Nanobody substitutions against an LprI-like domain

The target is a lysozyme inhibitor LprI-like N-terminal domain-containing protein from Enterobacterales, possibly just one domain of it.

Target sequence: MRRILAVILLYSSFSHSADICHNITTSDQVASCSESKKDLADEYLNKQYSALLSKVNSAYMNDEFLKQEFVKNIKVAQRDWIKFRDSNCQLYSFQIDNKSPAYQTTFNECVAKMSEARGKELAELSGNI

Starting nanobody, numbered sequentially along the chain: QVQLQESGGGLVQAGGSLRLSCAASGSISSIVAAGWYRQAPGKQRELVAAIYSDGSTSYANSVKGRFTISRDNAANTVYLQMNSLKPEDTAVYYCNVDPPPRSSGDDDYWGQGTQVTVSS

Modelled complex:
């Protein structure tokens, strides 16, 4: 009995950690996959944010005062947006038990969707400089 | 979480040089920007130099040509080379690292500061 239970637990743990988004069978795996999707959207957003700062640096090379003001305003706007995003995504997950995997899935999918859309907004801003 | 430790400040005569170092407790290779700020007594904190993820740099007009910012991602360290120092460069110098914005706890990381005093 103990040997069979240990083998089952080992197979379950090993299988779940190896196939986060490709072979989902549990709520914990759905939540882990949603975190991966959130992380990819955050990487896209961070790429667009970094590109915007670099664009301002090059476009304002001849006016250090205005450059630094624009950079400051971009940083403020982005930090305020992150606070809004996280508060907004809490609304979508409010009715879900915050200790359940479904809470994490709902929150992470909201964050991923908002972060991708924000990255496109920052890319548009960068294109207009 | 990244912790920053500045070093290299001190007392120097006008015309002298100092090199500030900012050692990070974690990787800085993925950060958006790093920079040096300074605050003199009775003044607001001001940006001195920044280095961006693409390796481009920015400098306050008062330090252009005299200061150089750089970073070494393998050493997780940001540097400020300060040449031709003037008494008006006297301030506490702070290292700042702007991490990728990932969550609502996304404030910049700041060092505790290192004093630079330039005597005439």
């Amino acid at each position: 009995m103990r040997r069979i239970l240990a083998v089952i637990l080992l197979y379950s743990s090993f299988s779940h950690s190896a196939d986060i988004c490709h072979n989902i069978t549990t709520s914990d795996q759905v939540a882990s996959c949603s975190e991966s999707k959130k992380d990819l959207a955050d990487e896209y957003l961070n790429k667009q944010y970094s590109a915007l700062l670099s664009k301002v640096n090059s476009a304002y090379m001849n006016d250090e005062f205005l450059k630094q003001e624009f950079v400051k305003n971009i940083k403020v706007a982005q930090r305020d947006w992150i606070k809004f995003r996280d508060s907004n995504c809490q609304l979508y997950s409010f009715q879900i038990d915050n200790k359940s995997p479904a809470y994490q899935t709902t929150f992470n999918e909201c964050v991923a969707k908002m972060s991708e859309a924000r990255g496109k907004e920052l890319a548009e801003l960068s294109g207009n400089i | 979480q990244v912790q920053l430790q500045e070093s290299g400040g001190g007392l120097v005569q006008a015309g002298g040089s100092l090199r500030l170092s900012c050692a990070a407790s974690g990787s800085i290779s993925s950060i958006v920007a790093a920079g040096w700020y300074r605050q003199a007594p009775g003044k607001q904190r001001e940006l001195v130099a920044a280095i961006y993820s693409d390796g481009s740099t920015s400098y306050a007009n008062s330090v252009k040509g005299r200061f150089t910012i750089s970073r070494d991602n393998a050493a997780n360290t940001v540097y400020l080379q300060m040449n031709s120092l003037k008494p008006e460069d006297t301030a506490v110098y702070y290292c700042n690292v702007d991490p990728p914005p990932r969550s609502s706890g996304d404030d910049d990381y700041w060092g505790q500061g290192t004093q630079v005093t330039v005597s005439s």

All structures here are predicted, and every verdict on binding is computed from them rather than measured.

What happens when the binder's CDR3 takes P100L, S103V and G105A together?

Prediction: The modelled interface deteriorates. L100 lies against target N46 as the proline did, V103 reaches target D42 and R85, and A105 meets target I82 and K83. However, binder D98 loses its salt bridge to target R79, and binder R102 and S104 lose backbone hydrogen bonds to target R85 and D86. The added bulk may rearrange the loop, though no single substitution can be blamed. The starting design remains the parent sequence, the best so far, and is replaced only when a variant improves on it.

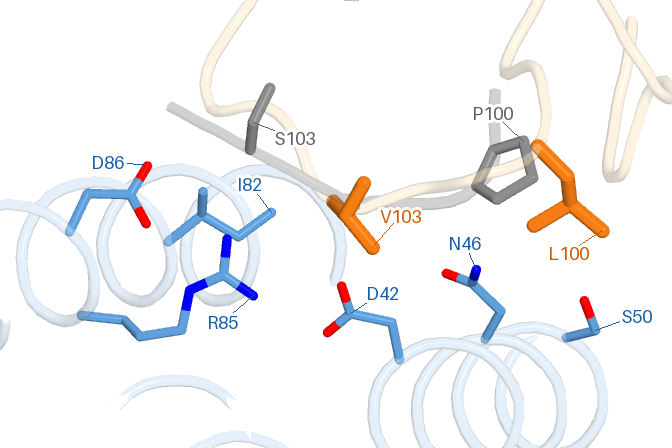
S103V and P100L near target D42, N46, R85 and D86, with old side chains gray, new ones orange and target residues blue. The close-ups each come from a single predicted structure, whose polar contacts are dashed; the text goes by what most predictions agree on, which may be fewer bonds.

How does the binder fare with D98F in CDR3?

Prediction: This is a predicted loss. The aspartate rests against target K75 and forms a salt bridge with target R79. Phenylalanine keeps the K75 contact and adds target L53, but cannot pair with a charge. Beside these basic residues, an acid seems worth more than extra hydrophobic contact.

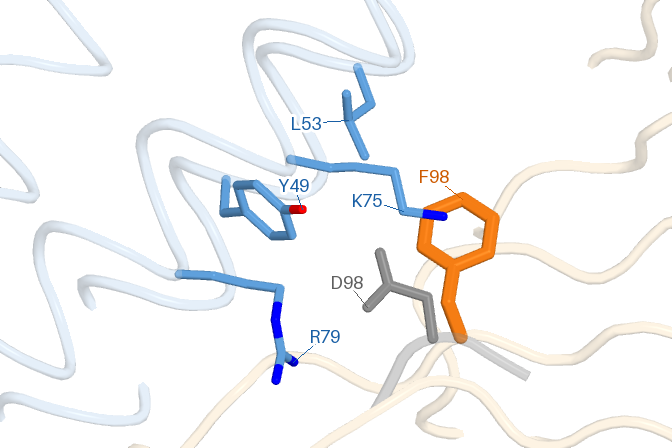
D98F with target Y49, L53, K75 and R79.

What follows from P100T, also in CDR3?

Prediction: The modelled interface deteriorates. The proline sits against target N46, whereas the threonine variant cannot be placed reliably, so its contacts are unknown. Proline restricts the backbone, and threonine may leave the loop too free.

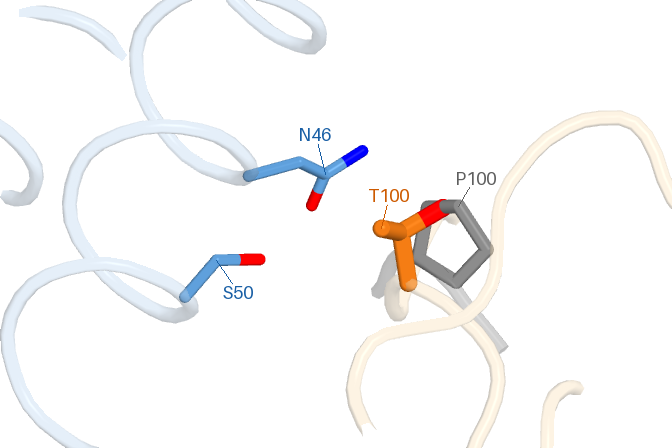
P100T beside target N46 and S50.

What is the effect of Y52R in the binder's CDR2?

Prediction: A large predicted loss results. The tyrosine covers target L53 and N57, and with arginine no dependable binding arrangement emerges. A flexible, charged side chain is probably a poor replacement for a flat ring against leucine.

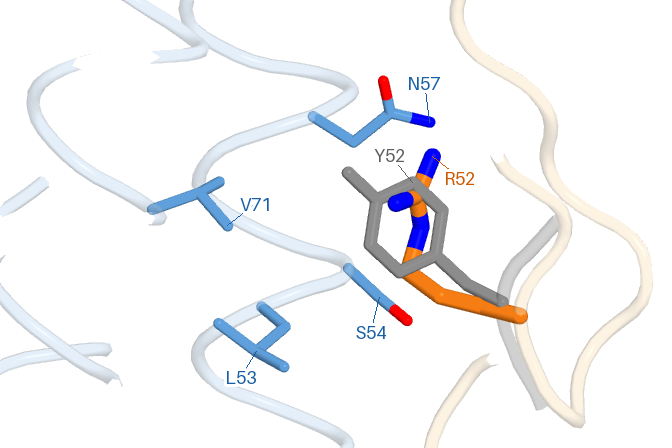
Y52R, laid onto the parent's pose, with target L53, S54, N57 and V71.

How does the neighbouring CDR2 substitution, S53A, turn out?

Prediction: The modelled interface improves. Serine and alanine both just graze target S50, and binder D108 loses its salt bridge to target R79, so the contacts do not explain the gain. The hydroxyl appears dispensable. S53A joins the parent sequence.

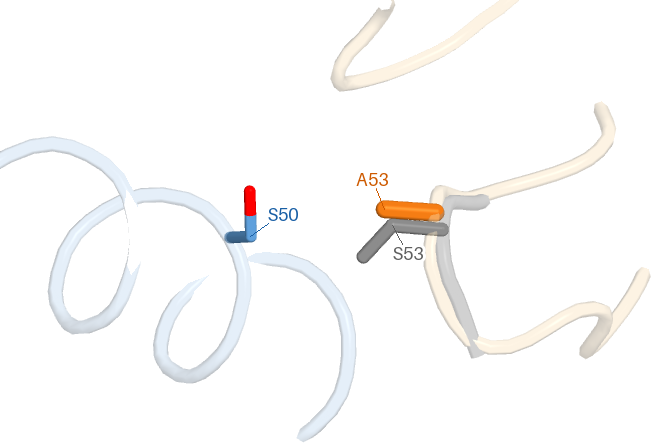
S53A next to target S50.

What if CDR3 receives P101E, R102I and S104H?

Prediction: The modelled interface deteriorates sharply. In the parent, P101 nestles against target Y49, R79 and I82, R102 pairs with target D39, and S104 hydrogen-bonds to target D86. In the variant, E101 only brushes target N46, I102 moves to target N46 and Y49, and H104 hardly reaches target I82. The loop seems to sit differently, and the individual effects cannot be separated.

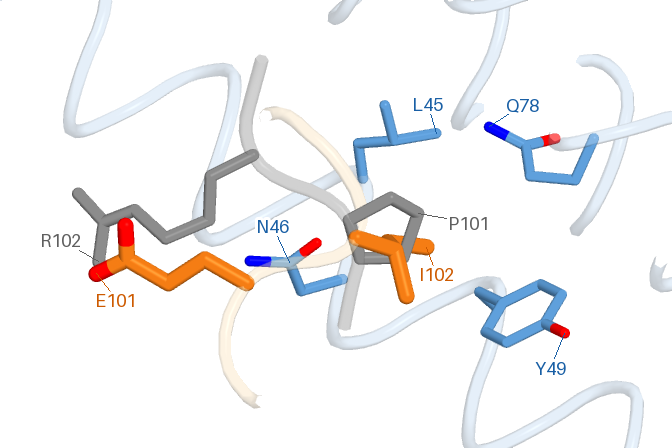
R102I and P101E, with the old binder laid onto the new pose, near target L45, N46, Y49 and Q78.

What does R102I do on its own?

Prediction: It gives a large predicted loss. Isoleucine keeps the backbone hydrogen bond to target R85 and touches target D42, but the salt bridge to target D39 disappears. Binder D108 also takes over from D107 in pairing with target R79. Although the arginine lies near the like-charged target K38, its charge seems to suit this largely acidic patch better than a hydrocarbon does.

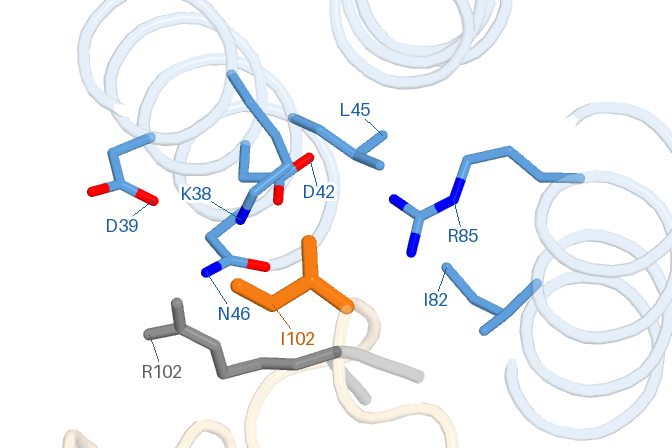
R102I among target K38, D39, D42 and R85.

How do P99T, R102M and D108G perform together in CDR3?

Prediction: The predicted loss is large. P99 and D108 only skim target R79, and their replacements make no lasting contact. M102 lies against target I82, giving up the arginine's links to target D39 and R85, while binder S104 loses its backbone hydrogen bond to target D86. This agrees with a preference for arginine at 102, but the other substitutions may also loosen the loop.

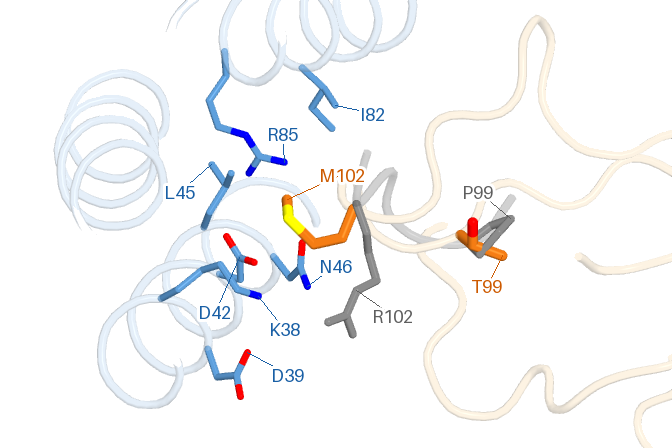
R102M and P99T with target D39, D42, I82 and R85.

What comes of combining V32E in CDR1, Y59D in CDR2 and S104M in CDR3?

Prediction: The modelled interface deteriorates greatly, and the binder's position becomes uncertain. In the parent, V32 contacts target Y49 and L53, Y59 lies just within reach of target E64, and S104 hydrogen-bonds to target D86. Charge against a hydrophobic patch, acid near acid and a missing hydroxyl are all plausible causes.

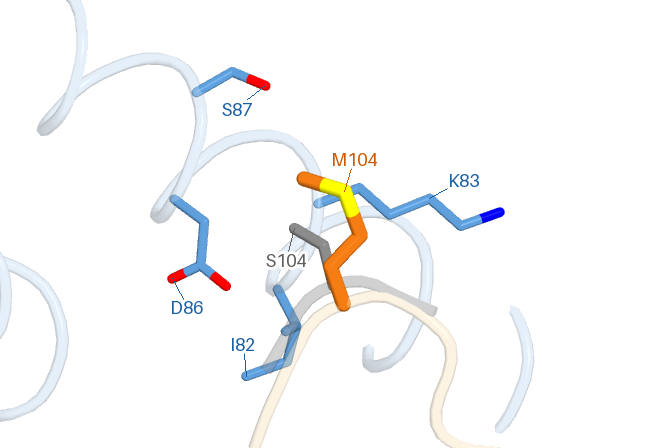
S104M near target I82, K83, D86 and S87.

What does the CDR2 substitution D54S bring?

Prediction: It brings a large predicted loss. The binder's aspartate hydrogen-bonds to the target's S54, and the variant has no trustworthy pose. Serine can form hydrogen bonds too, but it is shorter and uncharged, so the carboxylate's reach or strength as an acceptor may matter.

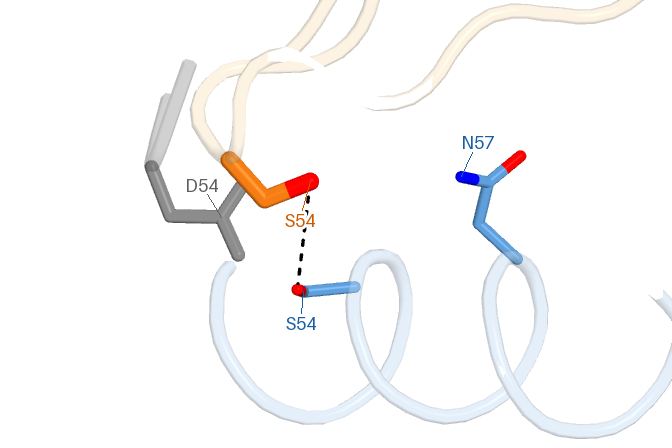
Binder D54S beside target S54 and N57.

How does P100L behave as a single CDR3 substitution?

Prediction: The modelled interface deteriorates markedly. Leucine contacts target N46 just as proline does, and binder D108 even regains its salt bridge to target R79, so the contacts offer no explanation. Taken with P100T, this suggests that proline's value lies in shaping the loop.

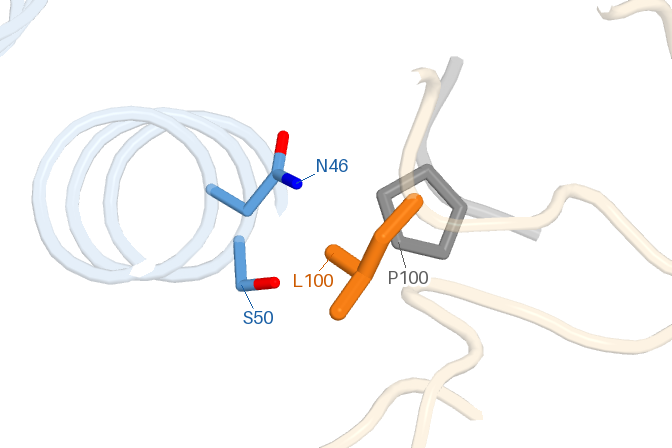
P100L with target N46 and S50.

What happens with V32K, S58N and D98N, one in each CDR?

Prediction: There is a large predicted loss, with no reliable placement of the binder. K32 puts a charge where valine meets target Y49 and L53. N58 replaces a serine that hydrogen-bonds to target E64 and K67, and N98 removes the charge that pairs with target R79. Any of these could contribute.

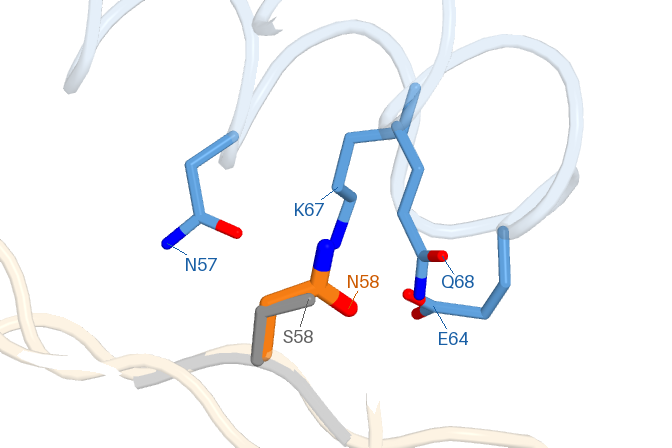
S58N, laid onto the parent's pose, with target N57, E64, K67 and Q68.

What is the result of V32I in CDR1?

Prediction: The modelled interface deteriorates. Valine touches target Y49 and L53, whereas isoleucine keeps only Y49. Binder P101 gains a backbone hydrogen bond to target N46, but binder D98 no longer rests on target K75. One extra methylene appears enough to disturb the fit.

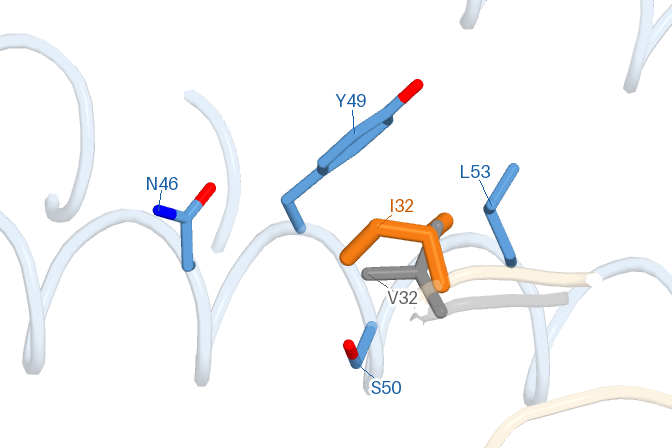
V32I near target Y49, S50 and L53.

How does D98Y fare in CDR3?

Prediction: The outcome is a predicted loss. Tyrosine lies against target Y49, L53 and K75 and hydrogen-bonds to Y49. It gives up the aspartate's salt bridge to target R79, although binder D108 forms one there. As with phenylalanine, broader contact apparently fails to make up for removing the acid.

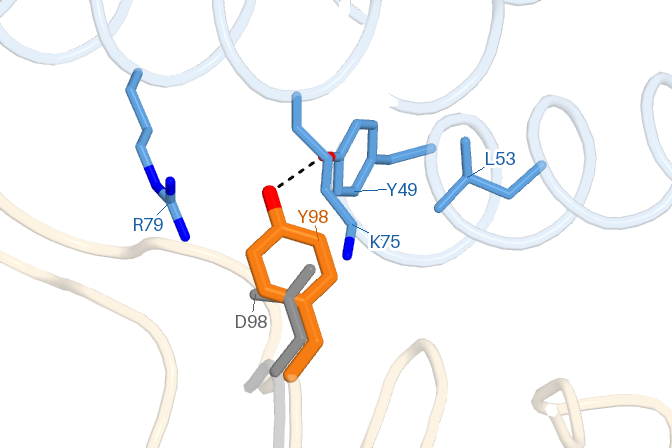
D98Y among target Y49, L53, K75 and R79.

What about V32F in CDR1?

Prediction: The modelled interface deteriorates substantially. The ring contacts target N46 and Y49 and abandons target L53. Both larger hydrophobic residues tried here lose that leucine, and the bulkier one does worse, which suggests a space suited to valine.

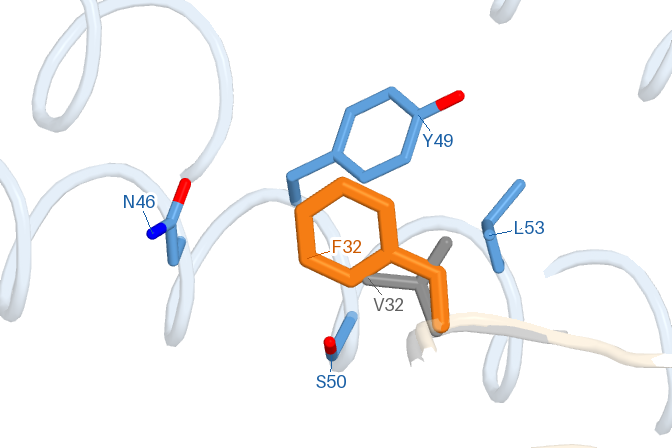
V32F with target N46, Y49, S50 and L53.

What does D108E do in CDR3?

Prediction: This is a predicted gain. The aspartate makes only glancing contact with target R79, while glutamate forms a salt bridge with target K75. The longer side chain probably brings the same charge within reach of the lysine. The parent sequence now carries S53A and D108E.

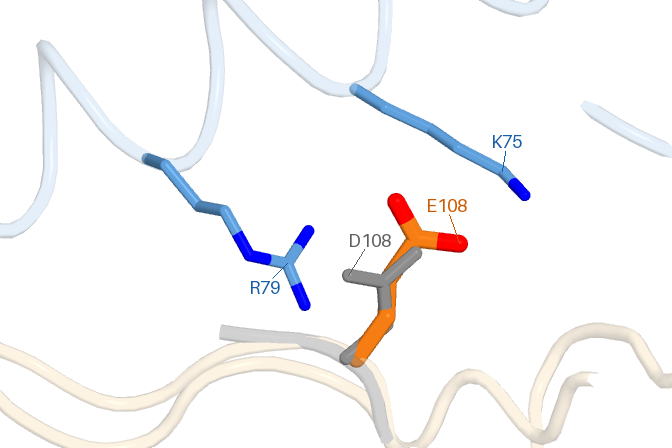
D108E beside target K75 and R79.

How does P100L perform in this parent sequence?

Prediction: A large predicted loss follows. Leucine still touches target N46, and binder S104 picks up target K83. However, binder V32 leaves target S50, and binder E108 loses its salt bridge to target K75. Such distant effects fit the idea that the proline helps position the whole loop.

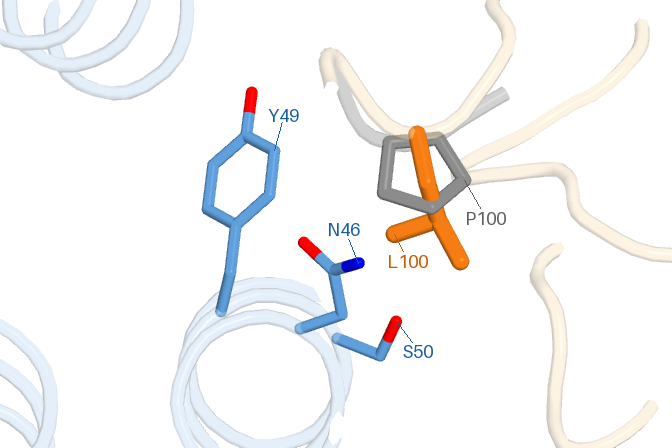
P100L near target N46, Y49 and S50.

What results from A33I in CDR1 together with D98E and P99F in CDR3?

Prediction: The modelled interface improves. A33 scarcely reaches target K75, whereas I33 settles against target L53. D98 pairs with target K75 and R79 in this parent, and E98 retains the K75 bridge. P99 grazes target R79, and F99 has no persistent contact. Elsewhere, binder S103 gains hydrogen bonds to target R85 and D86 and binder D54 presses against target S54, while binder T57 and S58 lose hydrogen bonds to target N57, E64 and K67. Covering the leucine while keeping an acid at 98 may help, but no substitution is isolated. All three are kept.

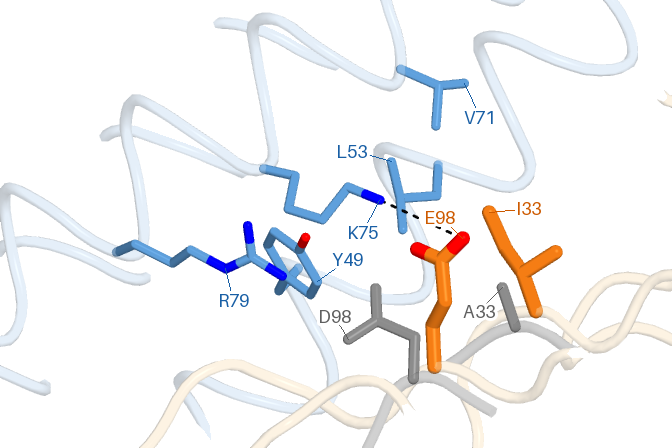
D98E and A33I with target Y49, L53, K75 and R79.

The best design overall carries A33I, S53A, D98E, P99F and D108E. Its interface is modelled with confidence and represents a large predicted gain over the start.

Final sequence: QVQLQESGGGLVQAGGSLRLSCAASGSISSIVIAGWYRQAPGKQRELVAAIYADGSTSYANSVKGRFTISRDNAANTVYLQMNSLKPEDTAVYYCNVEFPPRSSGDDEYWGQGTQVTVSS

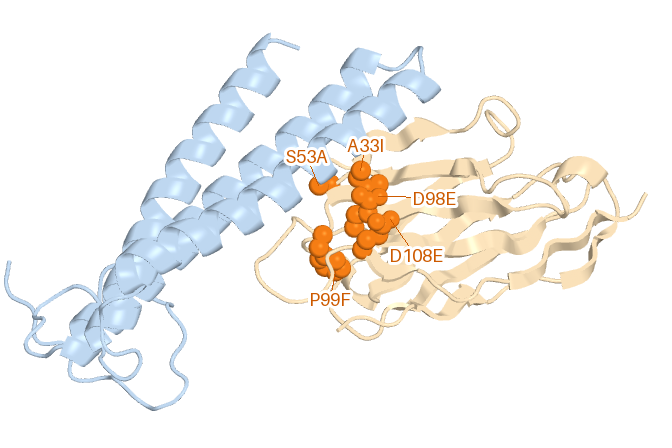
The whole final complex, with the target pale blue, the binder pale orange and side chains that differ from the start as orange spheres.

On this helical face of the target, the predictions favor closely fitted hydrophobic contact around Y49 and L53, supplied by binder V32, I33 and Y52. Valine is preferred to anything larger at 32, and the aromatic ring to arginine at 52. Beside that patch, target S54 and N57 take hydrogen bonds from binder D54 and S56, with aspartate clearly preferred to serine at 54. Alanine suits binder position 53, and framework L47 rests on target Q68.

The target's K75 and R79 favor acids that can reach them, here binder E98, D107 and E108. In the middle of CDR3, the predictions favor keeping P100 against target N46 and P101 against target Y49, Q78 and R79, though P101 is never varied alone. Binder S103 offers small polar contact to target R85 and D86. R102 also looks worth keeping, although its salt bridge to target D39 is not among the final contacts.

The predictions argue against enlarging binder V32, replacing P100, putting aromatics at 98 or making 102 hydrophobic, even when the new side chain adds contacts.